# A nanobody against a phage tail assembly chaperone

The starting design was a 112-residue nanobody set against the helices of a phage tail assembly chaperone from Nitrosomonadaceae. All structures and outcomes described here were computed, and none was measured.

Target: MTQPKLKITPNPTFQGEVPIGGHGEAEPLVLQITFRHMGKKAARAWLVGMEGSERPAADTLLEIVSGVQDESGVEIPASAAVFEELMDNYPQPFADIVTAWSDFLTGARQKN

Starting nanobody: EVQLVESGGGLVQAGGSLRLSCVASGIGASVNMMAWYRQPPGNERDWVATIVSRLILYADSVKGRFTVSRDNAKNTLYLQMNSLEPEDTATYYCWDLVNRIWGQGTLVTVSS

The predicted pose of the binder on its target:
């Protein structure tokens, strides 16, 4: 039985499933997201720098997300337009994505 | 629209304790992604603490003395402040990271 080996400097990205709340669905829809790796010091700086900011939410997501996949399984690059469309069509995708991201950082959510 | 109302401020002697509350109200109100800031008299607003899901971060100046918690059933965020010092004198604000809004603040005065 072979276990994966630890990299001291991890890969620059990782993937995870993010539950996105829909309009009254019994279960959330799942969006596969490719996140940019951040060490805990960088993540702290990002969160603190974002707070009180007037920057658009879509632009702040681009700092932590590099790609998304839809139900077809094809990854497309993250863009402000993709996030703006998500935020227009779903109740709280910004909160859902950032919540999942923080859970991945703390180990409360399992990466792919 | 979401509104934030802070309360619990007052006058306290150095070494004392105080608990602040921030109640979020309105459609879609949540305390899942929140921050505490403070503005000392005549100074700029300083970051105090951030809570995102299970991730809690504190400014170095308050770490070990202040504790953030939440009660989701009441949509209420708390800041427990122990071992208060005169330098903690400030108006304390909560900030909603999702809705990008501030509360009106609650004044804490720590006398020596």
């Amino acid at each position: 039985m072979t276990q994966p080996k630890l990299k001291i400097t991890p890969n620059p990205t990782f993937q995870g499933e993010v539950p996105i709340g829909g309009h009254g669905e019994a279960e959330p829809l799942v969006l596969q997201i490719t996140f940019r790796h951040m060490g805990k010091k960088a993540a702290r700086a990002w969160l603190v720098g974002m707070e009180g900011s007037e920057r658009p939410a879509a632009d702040t997501l681009l700092e932590i997300v590099s790609g998304v996949q839809d139900e077809s399984g094809v990854e497309i690059p993250a863009s402000a337009a993709v996030f703006e469309e998500l935020m227009d069509n779903y109740p709280q995708p910004f909160a859902d994505i950032v919540t999942a991201w923080s859970d991945f950082l703390t180990g409360a959510r399992q990466k792919n | 629209e979401v509104q934030l109302v802070e309360s619990g401020g007052g006058l306290v002697q150095a070494g004392g304790s105080l608990r602040l509350s921030c109640v979020a109200s309105g459609i879609g109100a949540s305390v899942n992604m929140m921050a505490w800031y403070r503005q000392p008299p005549g100074n700029e607003r300083d970051w105090v603490a951030t809570i995102v899901s299970r991730l809690i971060l504190y400014a170095d100046s308050v770490k070990g003395r202040f504790t953030v918690s939440r009660d989701n059933a009441k949509n209420t965020l708390y800041l427990q402040m122990n071992s208060l010092e005169p330098e903690d004198t400030a108006t304390y604000y909560c900030w909603d990271l999702v809705n990008r809004i501030w509360g009106q603040g609650t004044l804490v005065t720590v006398s020596s």

Numbering runs sequentially along each chain, without an antibody scheme. The nanobody's CDR2 spanned target R44 and L47 on one side and S102, D103 and T106 on the other. CDR1 met target A95, V98 and T99, while framework and CDR3 residues gathered around target E51. Each candidate was made from, and compared with, the best design so far, called the template. All substitutions were in the nanobody.

## 1. A35T+L55F

In CDR1, A35 grazed target E51; in CDR2, L55 packed against target S102 and T106. The candidate was a poorer predicted binder. T35 hydrogen-bonded to E51 and F55 added target L47, but nanobody W47 and V52 lost their packing with target R44 and S102, respectively. The larger side chains may have displaced their neighbours.

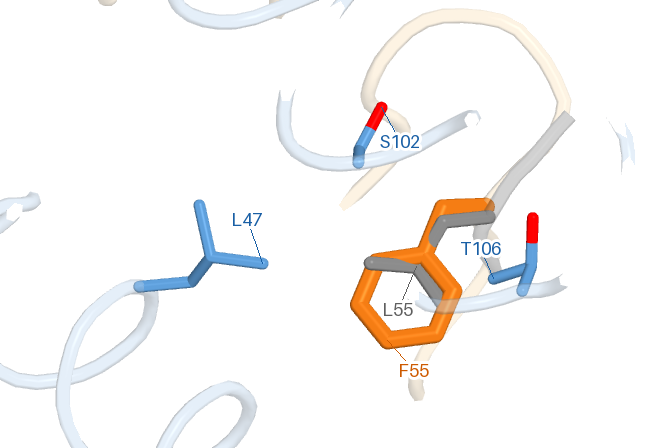
L55F beside target L47, S102 and T106, with the old side chain gray, the new one orange and target residues blue. Dashes in these pictures mark polar contacts in a single prediction; the text follows the consensus of the predictions, so the two can differ.

## 2. L55T

The leucine resting on target S102 and T106 became threonine. The modelled interface deteriorated, and no reliable pose emerged. A shorter, more polar side chain probably covered this surface less well.

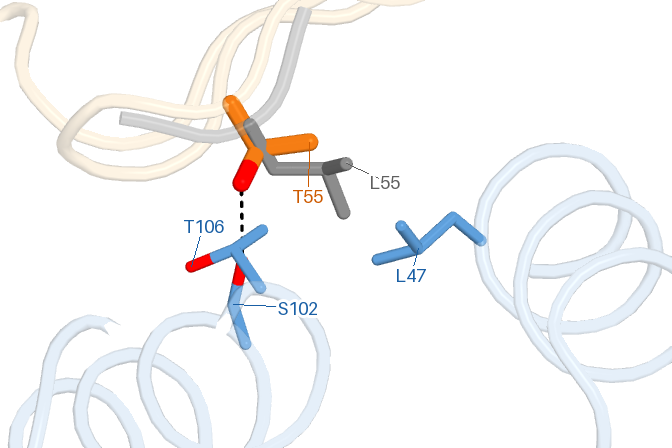
L55T with target L47, S102 and T106.

## 3. L57I+R100F

CDR2's L57 lay against target R44 and L47, while CDR3's R100 hydrogen-bonded to the backbone of target S53 and R55. The result was a much poorer predicted binder that could not be placed with confidence. Phenylalanine cannot donate those bonds, and isoleucine branches closer to the backbone than leucine; either could have mattered.

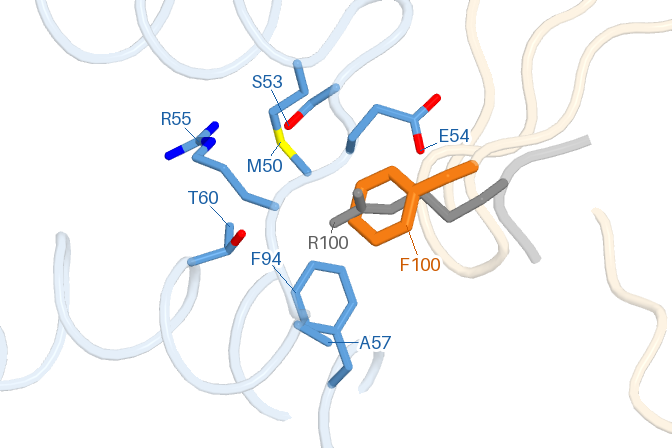
R100F near target S53, E54 and R55.

## 4. R54T

R54, in CDR2, packed against target A108. With threonine there, the modelled interface improved. T54 kept that contact, packed against target T106 and hydrogen-bonded to both D103 and T106, with a further backbone bond to D103. Nanobody S53 also settled against target T99. A short hydroxyl side chain seemed to suit this polar helix end better than a long, flexible one. R54T entered the template.

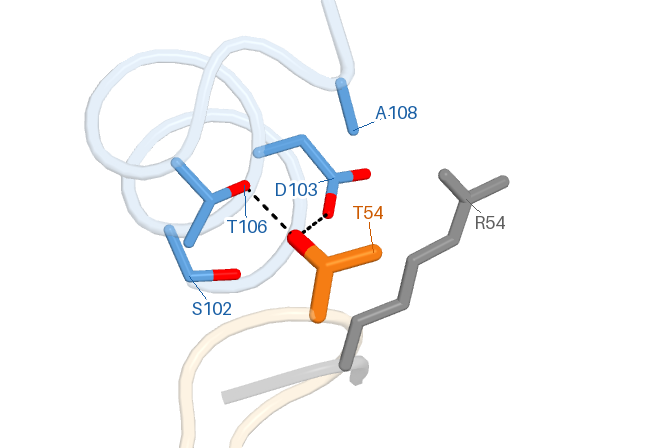
R54T with target D103, T106 and A108.

## 5. V52A

In the new template, CDR2's V52 touched target L47, V98 and S102. Trimming it gave a far poorer predicted binder. A52 kept L47 and a backbone hydrogen bond to S102 but no longer packed against V98 or S102, and nanobody M33 lost target A95. The missing methyl groups probably left a gap in this setting.

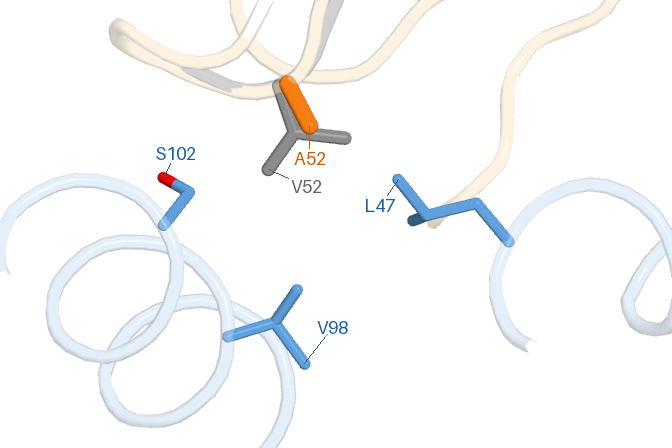
V52A among target L47, V98 and S102.

## 6. S53T+L57F

Nanobody S53, in CDR2, touched target T99 and hydrogen-bonded to D103; L57 rested on target R44. The modelled interface deteriorated. T53 added a bond to target S102, F57 reached A43 and L47, and nanobody M33 gained T99. However, nanobody N32 lost its bond to T99, and V52 drew away from target V98 and S102. The added bulk may have shifted the loop.

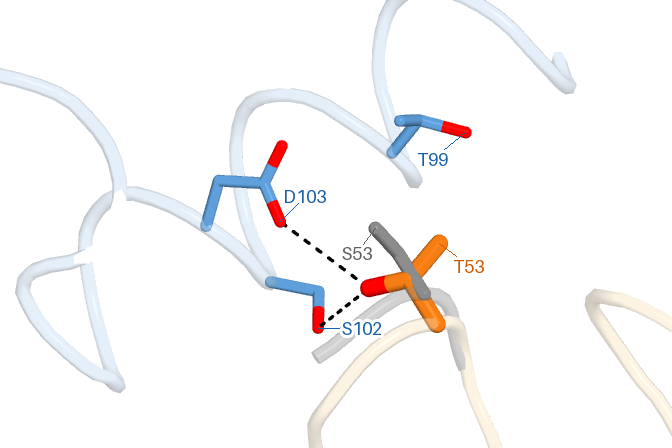
S53T with target T99, S102 and D103.

## 7. L57Q

Glutamine replaced the leucine lying against target R44. This was a much poorer predicted binder. Q57 still touched R44, but the salt bridge between that arginine and nanobody D60 disappeared. A polar amide was probably ill suited to the largely nonpolar surface formed by target A43, L47 and the stem of R44.

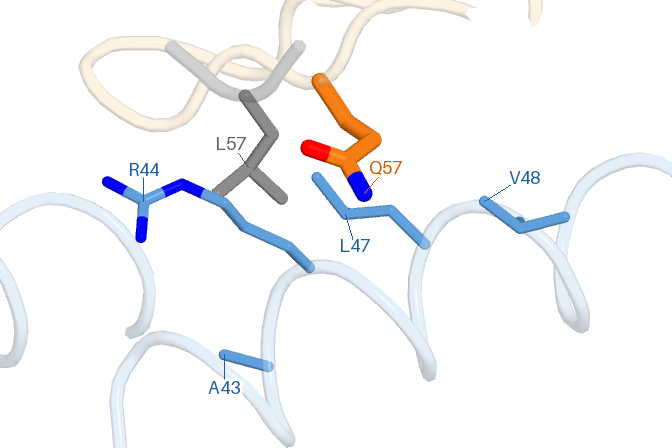
L57Q beside target A43, R44, L47 and V48.

## 8. S53Q+L55I

Nanobody S53 engaged target T99 and D103, and L55 now contacted target W101 as well as S102 and T106. The modelled interface deteriorated sharply, leaving no trustworthy pose. Glutamine may have been too long, or isoleucine wrongly shaped, but their effects could not be separated.

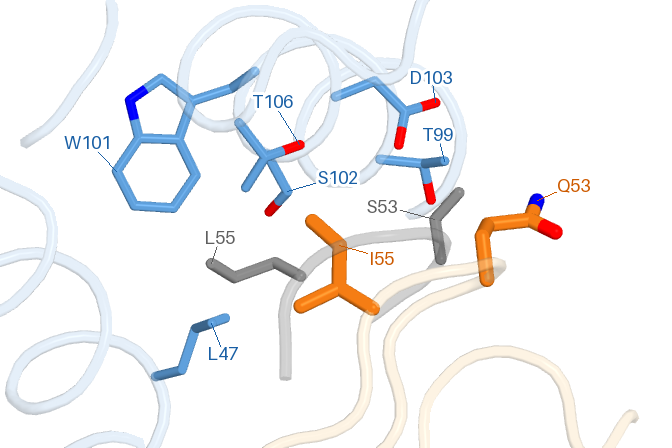
S53Q+L55I with target T99, W101, S102, D103 and T106.

## 9. T54Y+L97T

T54 hydrogen-bonded to target D103 and T106, whereas CDR3's L97 only brushed target L47 and M50. The pair produced a far poorer predicted binder. Y54 packed against D103 and A108 without the hydrogen bonds, and T97 stayed peripheral. Nanobody V52 and S53 also lost packing with target V98 and T99, respectively. Losing threonine's bonds was a plausible cause, though L97T may have contributed.

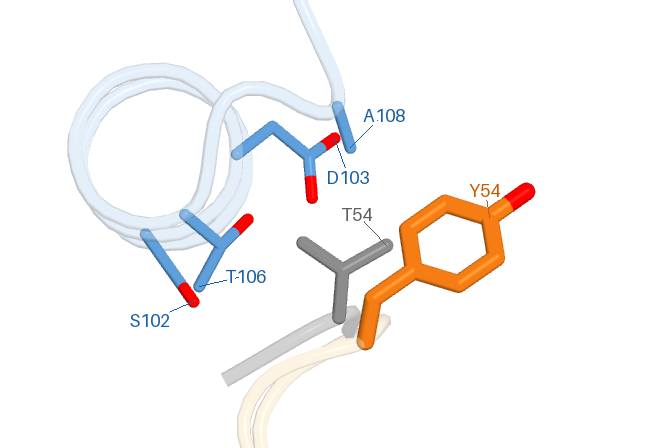
T54Y near target D103, T106 and A108.

## 10. L55I+Y58F

L55 sat against target W101, S102 and T106, and Y58, also in CDR2, had only marginal contact with target R44. Again the modelled interface deteriorated severely, with no dependable pose. L55I was common to this candidate and candidate 8, which suggested that leucine's shape mattered, although isoleucine was never tested alone.

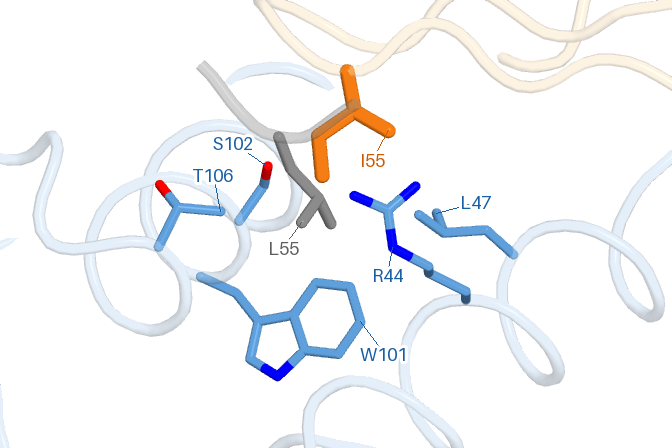
L55I with target W101, S102 and T106.

## 11. V52A+L57F

V52 packed between target L47, V98 and S102, while L57 touched target R44. Together, the substitutions gave a better predicted binder. A52 made the same reduced contacts as in candidate 5, but F57 spread across target K40, A43, R44 and L47, and nanobody M33 gained target T99.

Since V52A alone had fared badly on the same template, adding L57F made the difference. The smaller residue at 52 may in turn have let the loop accommodate the ring, though L57F was never tried alone. Both substitutions were carried forward.

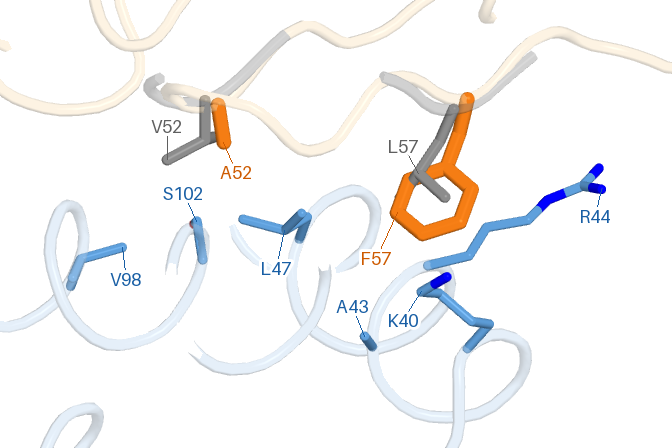
V52A+L57F with target K40, A43, R44, L47, V98 and S102.

## 12. A59I+R100F

CDR2's A59 scarcely met target R44, and R100 bonded to the backbone of target S53 and R55. The modelled interface deteriorated. I59 added no real contact, and F100 merely skimmed target S53. Nanobody T54 and L55 gained backbone bonds to target S102, but M33 lost target A95 and T99. Removing the hydrogen-bond donor at 100 was a likely cost, consistent with candidate 3.

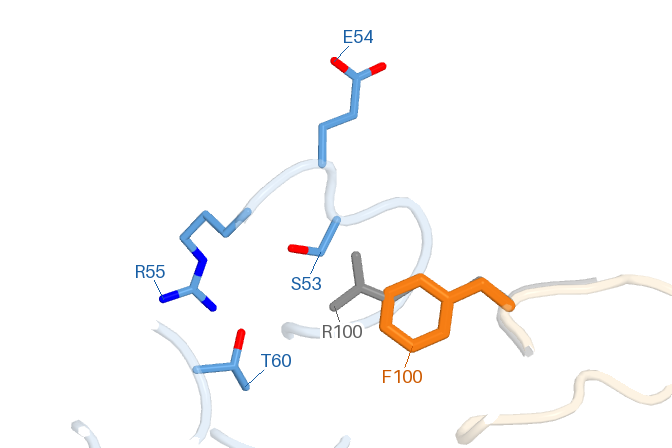
R100F beside target S53, E54, R55 and T60.

## 13. F57Y+L97S

F57 covered target K40, A43, R44 and L47, while L97 lay at the fringe of target L47 and M50. This candidate was a much poorer predicted binder, and its placement was uncertain. Burying tyrosine's hydroxyl or losing leucine's nonpolar bulk might explain it.

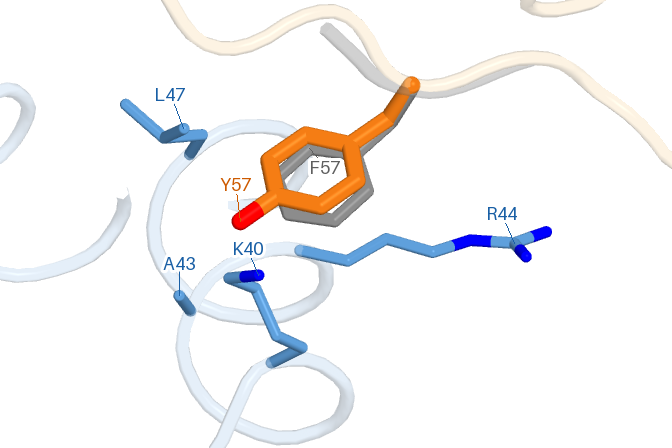
F57Y, with the variant laid onto the earlier design's pose, beside target K40, A43, R44 and L47.

## 14. S53P+L97F

Nanobody S53 contacted target T99 and D103; L97 lightly touched target L47 and M50. The modelled interface deteriorated greatly, and no convincing pose remained. Proline removes the hydroxyl and constrains the backbone, so it may have distorted CDR2, while phenylalanine could have crowded CDR3.

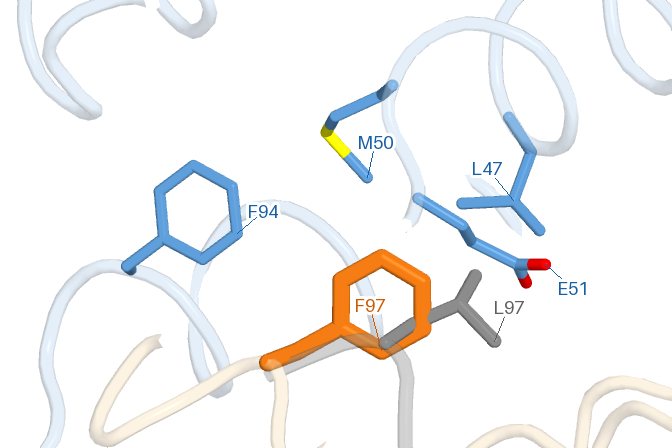
L97F near target L47, M50, E51 and F94.

## 15. L55N

Asparagine replaced the leucine against target W101, S102 and T106. A far poorer predicted binder resulted, without a reliable pose. Because asparagine resembles leucine in branching but is polar, this site appeared to need nonpolar character as well as shape.

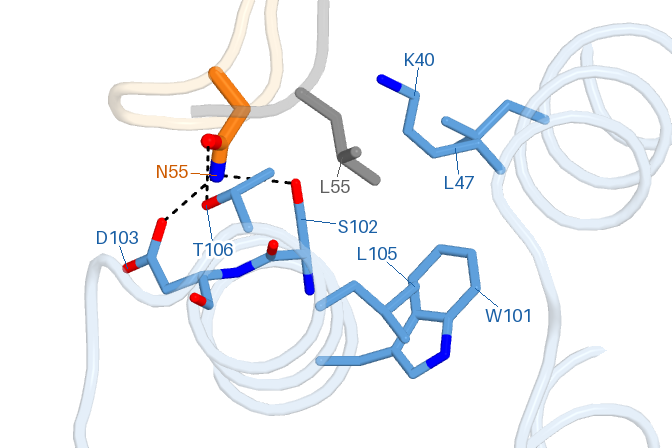
L55N with target L47, W101, S102 and T106.

## 16. M33I+R100K

CDR1's M33 packed against target A95, V98 and T99, and R100 bonded to the backbone of target S53 and R55. The modelled interface improved. I33 kept A95 and V98, while K100 bonded to the backbone of target M50 instead. Nanobody V98 gained target F94 and T54 gained a backbone bond to D103, although L55 lost W101. Nanobody K63 also no longer sat close to the like-charged target R44. Reduced repulsion and a slightly different seating may have helped, but neither substitution could be credited alone. Both were retained.

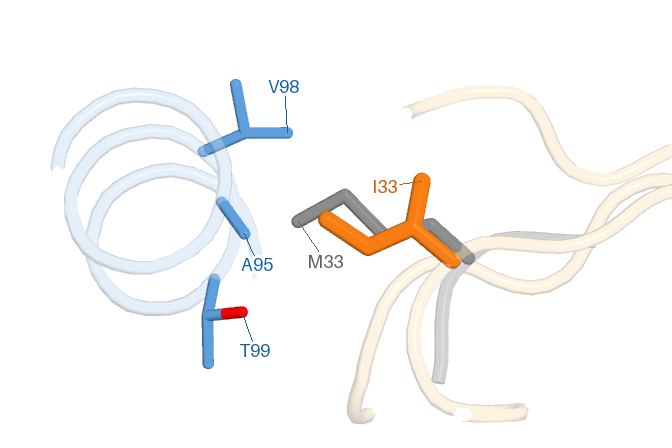
M33I with target A95, V98 and T99.

## The final design

Candidate 16 was the best overall, carrying M33I+V52A+R54T+L57F+R100K. It was a far better predicted binder than the starting design, with a confidently modelled interface.

Final nanobody: EVQLVESGGGLVQAGGSLRLSCVASGIGASVNIMAWYRQPPGNERDWVATIASTLIFYADSVKGRFTVSRDNAKNTLYLQMNSLEPEDTATYYCWDLVNKIWGQGTLVTVSS

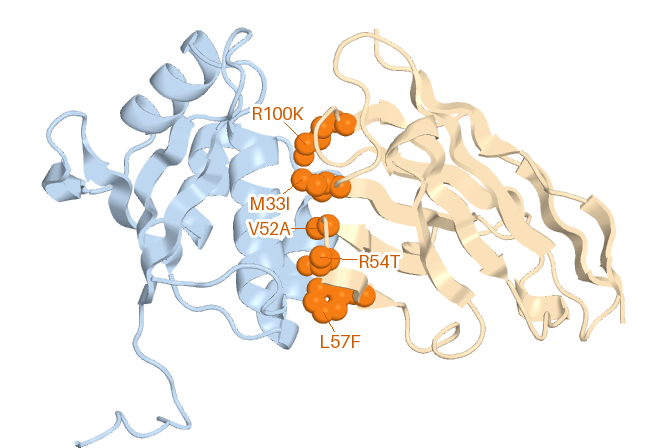
The whole final complex, with the target pale blue, the nanobody pale orange and side chains that differ from the start as orange spheres.

## What the predictions favored

CDR2 carried much of the interface. The predictions favored threonine at nanobody position 54, bonding to target D103 and T106; leucine at 55, against target S102 and T106; and serine at 53, beside target T99 and D103. Phenylalanine at 57 suited the target's K40, A43, R44 and L47 patch when paired with alanine at 52.

Elsewhere, the favored designs kept a nonpolar residue at 33 against target A95 and V98, a basic hydrogen-bond donor at 100 facing target backbone, and aromatic residues around target E51.

The predictions argued against polar residues at 55, glutamine at 57 and shrinking 52 on its own. Other replacements at 55, changes at 53 or 97, and aromatics at 54 or 100 also appeared only in poorer predicted binders, though always alongside another substitution. Added contacts at one position were no guarantee of improvement when neighbouring residues lost theirs.